# Tuning a helical minibinder against a MarR-type protein

A tyrosine near the target's C-terminus lies against the first helix of our 69-residue minibinder, while the binder's second helix crosses a glycine loop and neighbouring strands. The target is an HTH marR-type domain-containing protein from Thermofilaceae. All structures and outcomes here are computed predictions, untested by experiment.

Target sequence: MDEYTRELRSREDKGSRLQLDILRALVVFGGSLWLSEVPSAIERLYLGRLPALQLDTESVERAVSSLAAKGLVKAEERIRATEREGGERDRLIILADEKVRVSLTSDEVINEYYLSLSSELNTLRKS

Starting binder: SKEAIKIILYLQLKNLKKKFKKFIKLYKSAIRKAKDEEKAEELEESFEDQAESFESMIEDIEEMLEELD

The predicted pose of the binder on its target:
């Protein structure tokens, strides 16, 4: 198990929780996330079970920097596809440590996300 | 249990493959519509980085499922 991810799970402060939620969202949403989309990605991860997040840009940047310093993610300046022609300049956060996926295989938040989607789809599919 | 883990991994795999298909359509369309070759190249860079992440995630889940069989 990745040691830093284990430490994050044991801490109760908001910064550690944000770092852990970014890793969870990376695992759920395909291994990369745009910096500008981190708050909405975390909201989707929790499927409306959290109050509306009011994460300031500085807090997200600090969390990403901490993860990058530990080698768990990397960040690249890239162009994000948007409704606008030519996209928008943003920072792409990429999962860089394969052990994170293993460390989060039994993560309760990730498991609840997938089980909730399965249950909701079955309920809605009945017609 | 082992069966519960397999079910969750299978749901993850199915969901990621679905997201990957939508992602490919989005970026291929955006690249095709770009009228500036430099912007098309920048979008291609973003596509490649994200596609590598999707492929790596999918491969790891498939490997984990094989180990549980």
């Amino acid at each position: 198990m990745d040691e830093y991810t284990r430490e994050l799970r044991s801490r109760e402060d908001k910064g550690s929780r944000l770092q852990l939620d970014i890793l969870r969202a990376l695992v759920v949403f395909g291994g990369s996330l745009w910096l500008s989309e981190v708050p909405s990605a975390i909201e989707r991860l929790y499927l409306g079970r959290l109050p509306a997040l009011q994460l300031d840009t500085e807090s997200v940047e600090r969390a990403v920097s901490s993860l990058a310093a530990k080698g768990l993610v990397k960040a690249e300046e890239r162009i994000r596809a948007t409704e606008r022609e030519g996209g928008e300049r943003d920072r792409l956060i990429i999962l860089a440590d394969e052990k994170v996926r293993v460390s989060l295989t039994s993560d309760e938040v990730i498991n609840e996300y997938y089980l909730s989607l399965s249950s909701e789809l079955n309920t809605l599919r009945k017609s | 249990s082992k069966e519960a883990i397999k079910i969750i991994l299978y749901l993850q795999l199915k969901n990621l493959k679905k997201k990957f298909k939508k992602f490919i359509k989005l970026y291929k369309s955006a690249i095709r519509k770009a009228k500036d070759e430099e912007k098309a190249e920048e979008l291609e860079e973003s596509f490649e980085d994200q596609a590598e992440s999707f492929e790596s995630m999918i491969e790891d889940i498939e490997e984990m499922l094989e180990e549980l069989d």

Each step mutates the best design so far, and only improvements carry forward.

## Step 1: Glutamine in place of Leu16

This variant's predicted affinity sinks far below the starting design's. Leu16, on the first helix, only grazes target residues Val27 to Gly30, yet with glutamine the binder cannot be placed reliably. A polar amide may suit this greasy spot poorly.

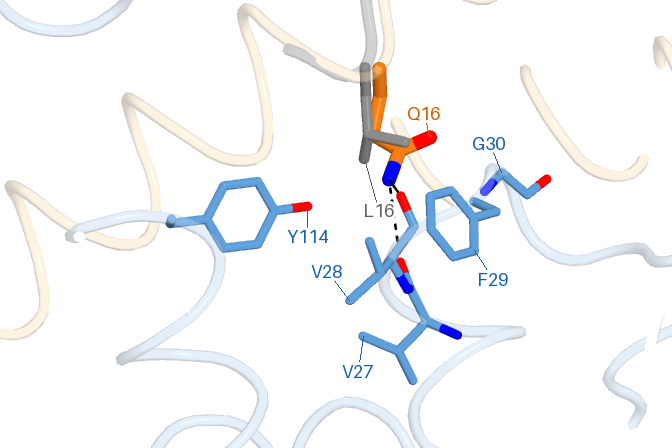
Glutamine (orange) in place of Leu16 (gray), with target Val27 to Gly30 and Tyr114 in blue. These views use one predicted model apiece and draw its polar contacts as dashes; a bond that most other predictions lack is treated as absent in the text.

## Step 2: Asparagine in place of Gln12, tyrosine in place of Leu26

Together these mutations badly hurt predicted binding. Gln12 lies against target Tyr114 and Leu26 against target Ala81, but the variant finds no convincing docked position. Either shorter reach or added bulk could be responsible.

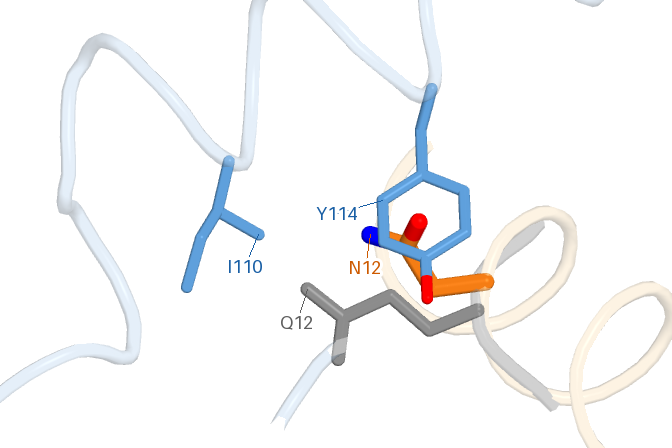
Asparagine in place of Gln12, overlaid on the earlier pose near target Ile110 and Tyr114.

## Step 3: Lysine in place of Leu43

With lysine here, the binder is expected to hold far more loosely. Leu43, on the second helix, rests on target Ile79 and Ala81. The variant has no dependable pose, plausibly because this nonpolar patch cannot compensate a charge.

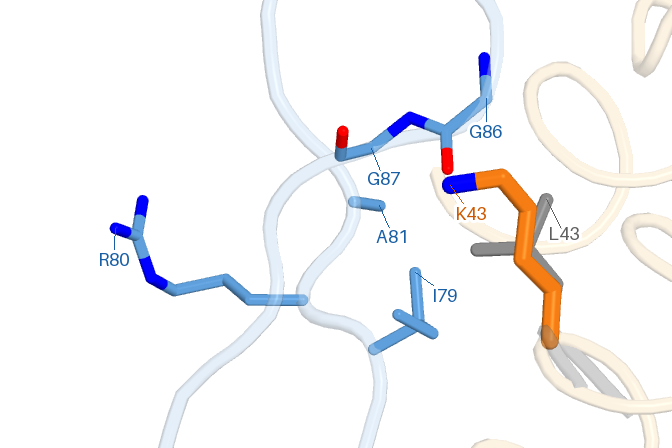
Lysine in place of Leu43, beside target Ile79, Arg80 and Ala81.

## Step 4: Tyrosine in place of Leu16, leucine in place of Gln50

Modelled affinity falls well below that of the best design so far. Tyr16 hydrogen-bonds to the target's Val27 backbone and meets its Gly30 and Gly31, while position 50 leaves target Trp34 and Leu92 for Ile94. The binder shifts, gaining first-helix hydrogen bonds but losing second-helix contacts with target Arg78, Ile79 and Ala81, apparently a poor trade.

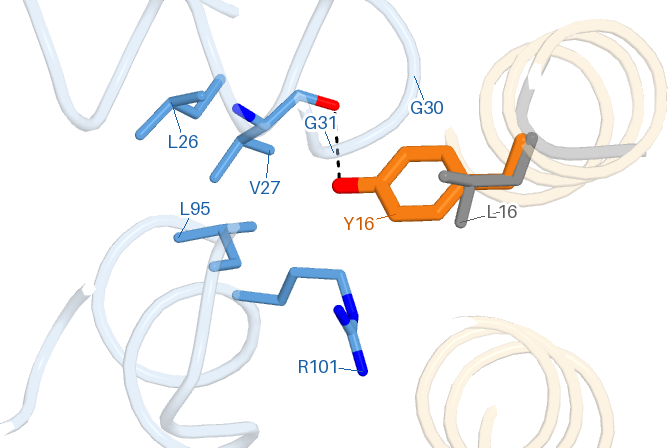
Tyrosine in place of Leu16 near target Val27, Gly30 and Gly31, with the old binder overlaid on the new pose.

## Step 5: Methionine in place of Asn15, arginine in place of Lys19

This pair helps predicted binding, and both mutations carry forward. Met15 stays on target Tyr114, offering the ring a more hydrophobic partner. Arg19 keeps lysine's contact with target Phe29 and adds a hydrogen bond to target Tyr113, although it approaches the target's positive Arg44. Either mutation could supply the gain.

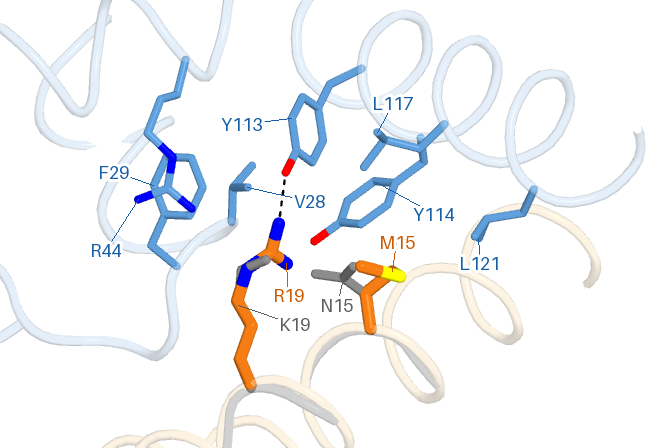
Methionine in place of Asn15 and arginine in place of Lys19, with target Phe29, Arg44, Tyr113 and Tyr114.

## Step 6: Arginine in place of Met57

Given this arginine, the binder is predicted to attach much more weakly. Met57 nestles against target Val27, Gly30, Gly31 and Arg101, whereas Arg57 retains only Arg101. Lost packing and repulsion between the arginines probably outweigh a new salt bridge from binder Glu45 to target Arg78.

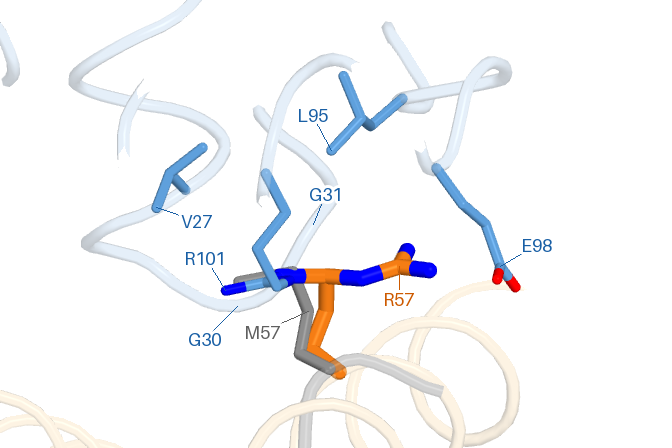
Arginine in place of Met57, among target Val27, Gly30, Gly31 and Arg101.

## Step 7: Asparagine in place of Leu43

The variant's computed affinity drops steeply. Leucine's packing against target Ile79 and Ala81 again gives way to an uncertain pose. Asparagine is neutral, so the problem it shares with lysine is probably lost hydrophobic surface.

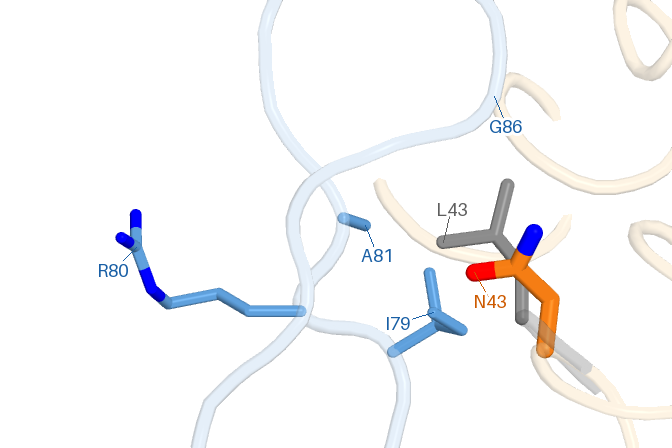
Asparagine in place of Leu43, next to target Ile79 and Ala81.

## Step 8: Phenylalanine in place of Tyr27

The mutation severely hurts modelled binding. Tyr27 touches target Ala81 and hydrogen-bonds to its backbone; phenylalanine makes no lasting contact, and binder Gln50 loses a hydrogen bond to target Trp34. Only the hydroxyl is removed, which suggests it anchors this region.

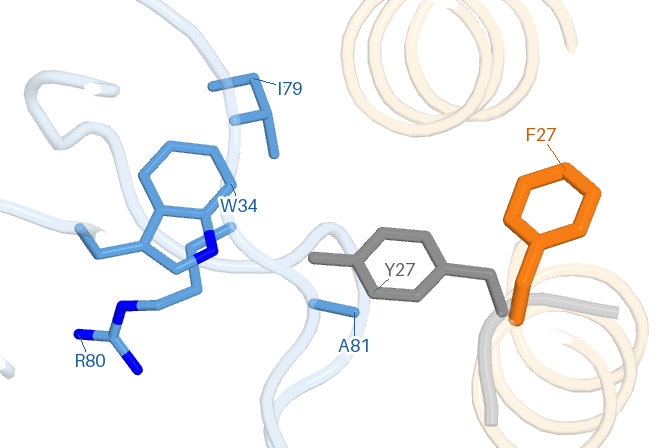
Phenylalanine in place of Tyr27, with target Trp34 and Ala81.

## Step 9: Isoleucine in place of Leu43, alanine in place of Ser53

So mutated, the binder is expected to bind more loosely. Ala53 meets target Gly31 as serine does, but Ile43 only brushes target Ile79 and Ala81, and binder Leu26 and Tyr27 let go of that alanine. Isoleucine's branching may fit less well, though its effect is not isolated.

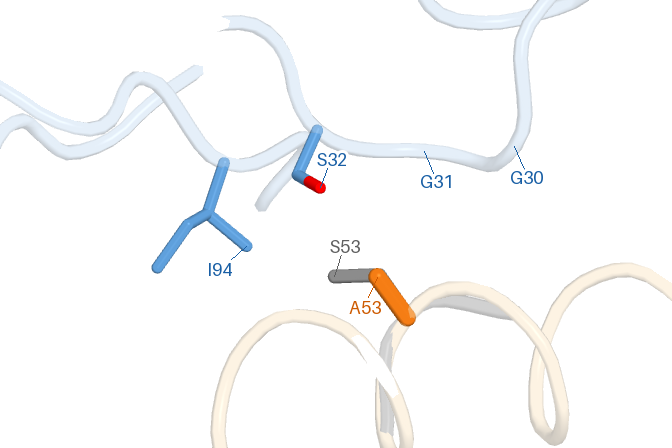
Alanine in place of Ser53, near target Gly31, Ser32 and Ile94.

## Step 10: Glycine in place of Ala30, valine in place of Ala34

Predicted affinity ends up far beneath that of the best design so far. Helical Ala30 and loop residue Ala34 lose their faint contacts with target Ala81 and Glu85, respectively. Binder Leu26 and Tyr27 also disengage, despite new second-helix contacts. Glycine may loosen the helix, or valine may distort the loop.

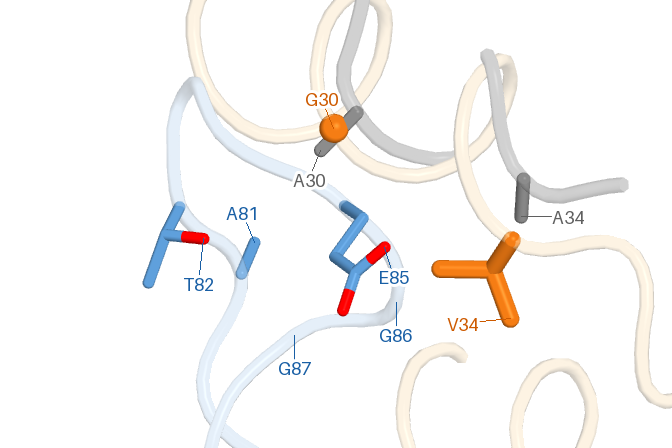
Glycine in place of Ala30 and valine in place of Ala34, by target Ala81 and Glu85.

## Step 11: Isoleucine in place of Glu42

This change greatly harms predicted binding. Both side chains lean on target Ile79 from the second helix, and the only contact lost is between binder Asp49 and target Ile94. The contacts do not explain so large a drop.

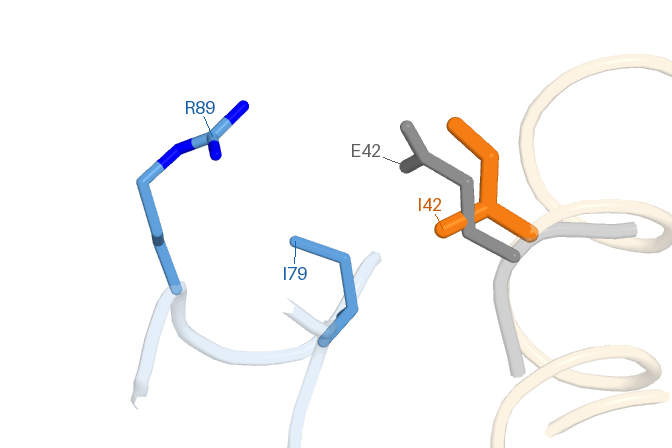
Isoleucine in place of Glu42, with target Ile79 and Arg89.

## Step 12: Leucine in place of Phe54

With leucine here, the modelled grip is weaker. Position 54 keeps its packing and backbone hydrogen bond with target Gly30. Elsewhere some contacts form, but binder Arg19 loses target Tyr113 and binder Met57 loses target Arg101. The ring may help position its neighbours.

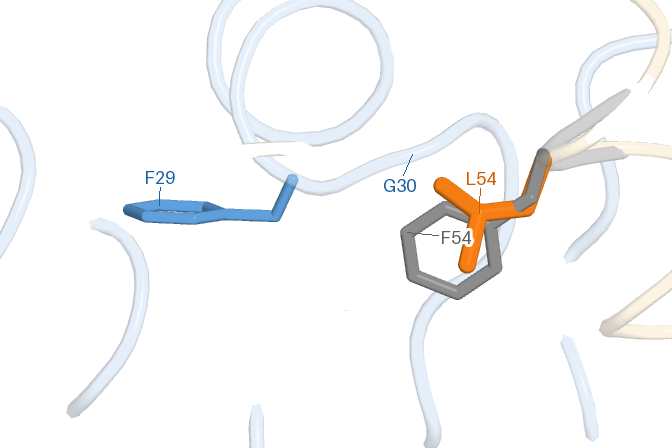
Leucine in place of Phe54, beside target Phe29 and Gly30.

## Step 13: Arginine in place of Lys35

Expected affinity stays about level with the best design so far, so lysine remains. Either residue in this binder loop touches target Glu85 and hydrogen-bonds to it through the main chain, an interaction that needs no particular side chain.

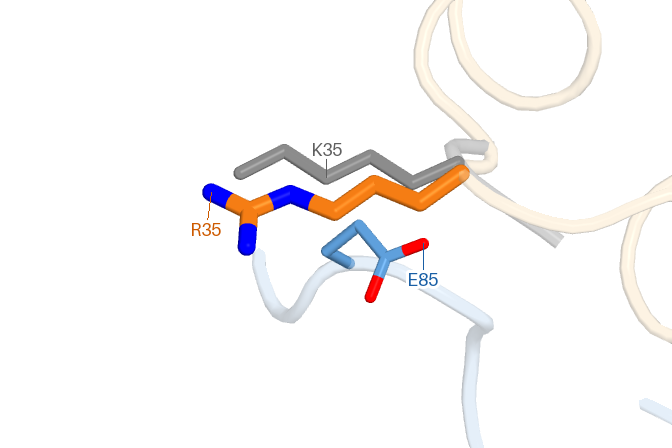
Arginine in place of Lys35, next to target Glu85.

## Step 14: Tyrosine in place of Arg19, proline in place of Phe54

The combination sharply hurts computed binding. Arg19 contacts target Phe29 and Tyr113, and Phe54 contacts target Gly30, but the variant has no trustworthy placement. Proline lacks an amide hydrogen and could disrupt the second helix, though tyrosine may contribute too.

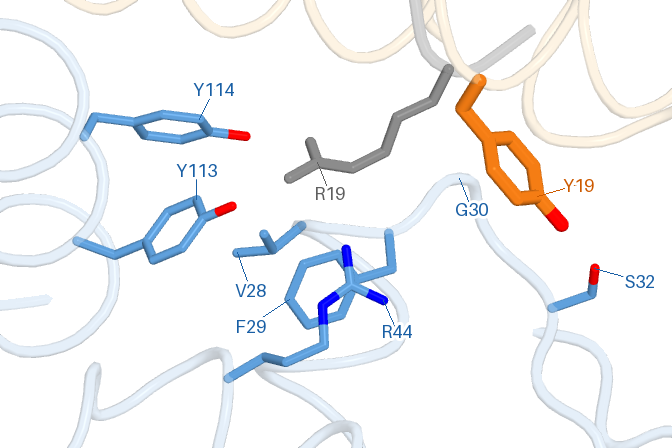
Tyrosine in place of Arg19, near target Phe29, Arg44 and Tyr113.

## Step 15: Methionine in place of Arg19

This binder is predicted to hold about as tightly as the best design so far, and arginine stays. Methionine keeps the contact with target Phe29, shedding both the hydrogen bond to target Tyr113 and the like charge near target Arg44. Those effects may cancel, or both may be small.

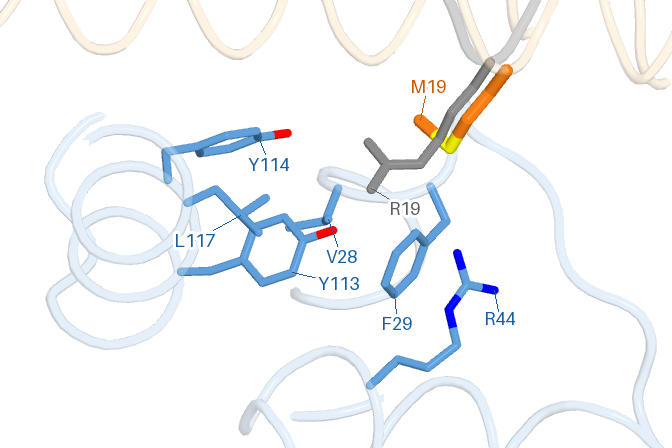
Methionine in place of Arg19, with target Phe29, Arg44 and Tyr113.

## Step 16: Methionine in place of Gln12

Predicted affinity rises above that of the best design so far, and the mutation is kept. Glutamine lies on target Tyr114, while methionine also reaches target Thr105, plausibly filling the space between them. Binder Met64 now meets that threonine too, and binder Glu45 forms a salt bridge with target Arg78.

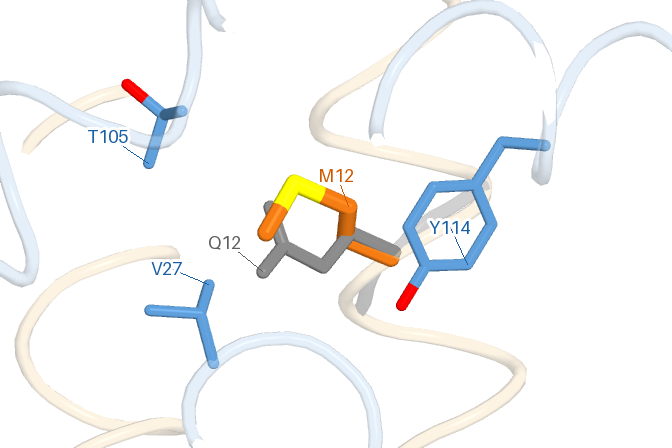
Methionine in place of Gln12, among target Val27, Thr105 and Tyr114.

## The resulting design

The overall best carries methionine in place of both Gln12 and Asn15, and arginine in place of Lys19. It is predicted to bind far better than the starting design, with a confidently modelled interface.

Final binder: SKEAIKIILYLMLKMLKKRFKKFIKLYKSAIRKAKDEEKAEELEESFEDQAESFESMIEDIEEMLEELD

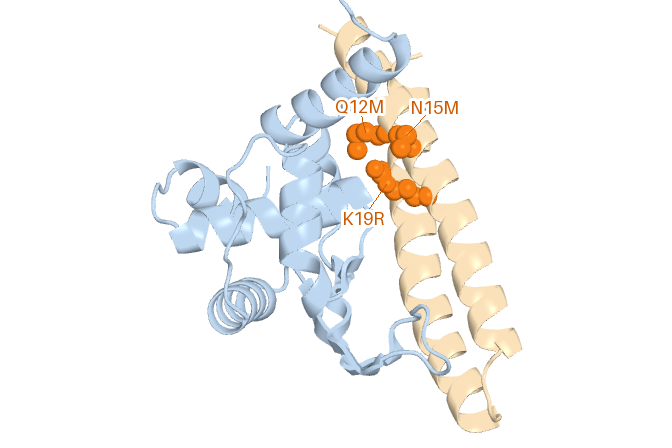
The final complex, with the target pale blue, the binder pale orange, and binder Met12, Met15 and Arg19 as orange spheres.

## What this target wants

Around target Tyr114 and Thr105, the predictions favor flexible hydrophobic side chains: methionine at binder position 12 and possibly 15, which is never mutated alone. Against target Phe29, arginine and methionine serve about equally at position 19.

At target Ile79 and Ala81, they favor the binder's Leu43 for packing and Tyr27 for its hydrogen-bonding hydroxyl. Near the target's glycine loop, they favor keeping binder Leu16, Phe54 and Met57. Polar contacts complete the modelled interface: binder Gln50 hydrogen-bonds to target Trp34, binder Glu45 and Asp49 pair with target Arg78, and binder Asp60 with target Arg101.

The predictions argue against polar side chains at binder positions 16 and 43, positive charge at 57, and isoleucine at 42. Glycine and proline within the helices also look risky, although each appears only alongside another mutation.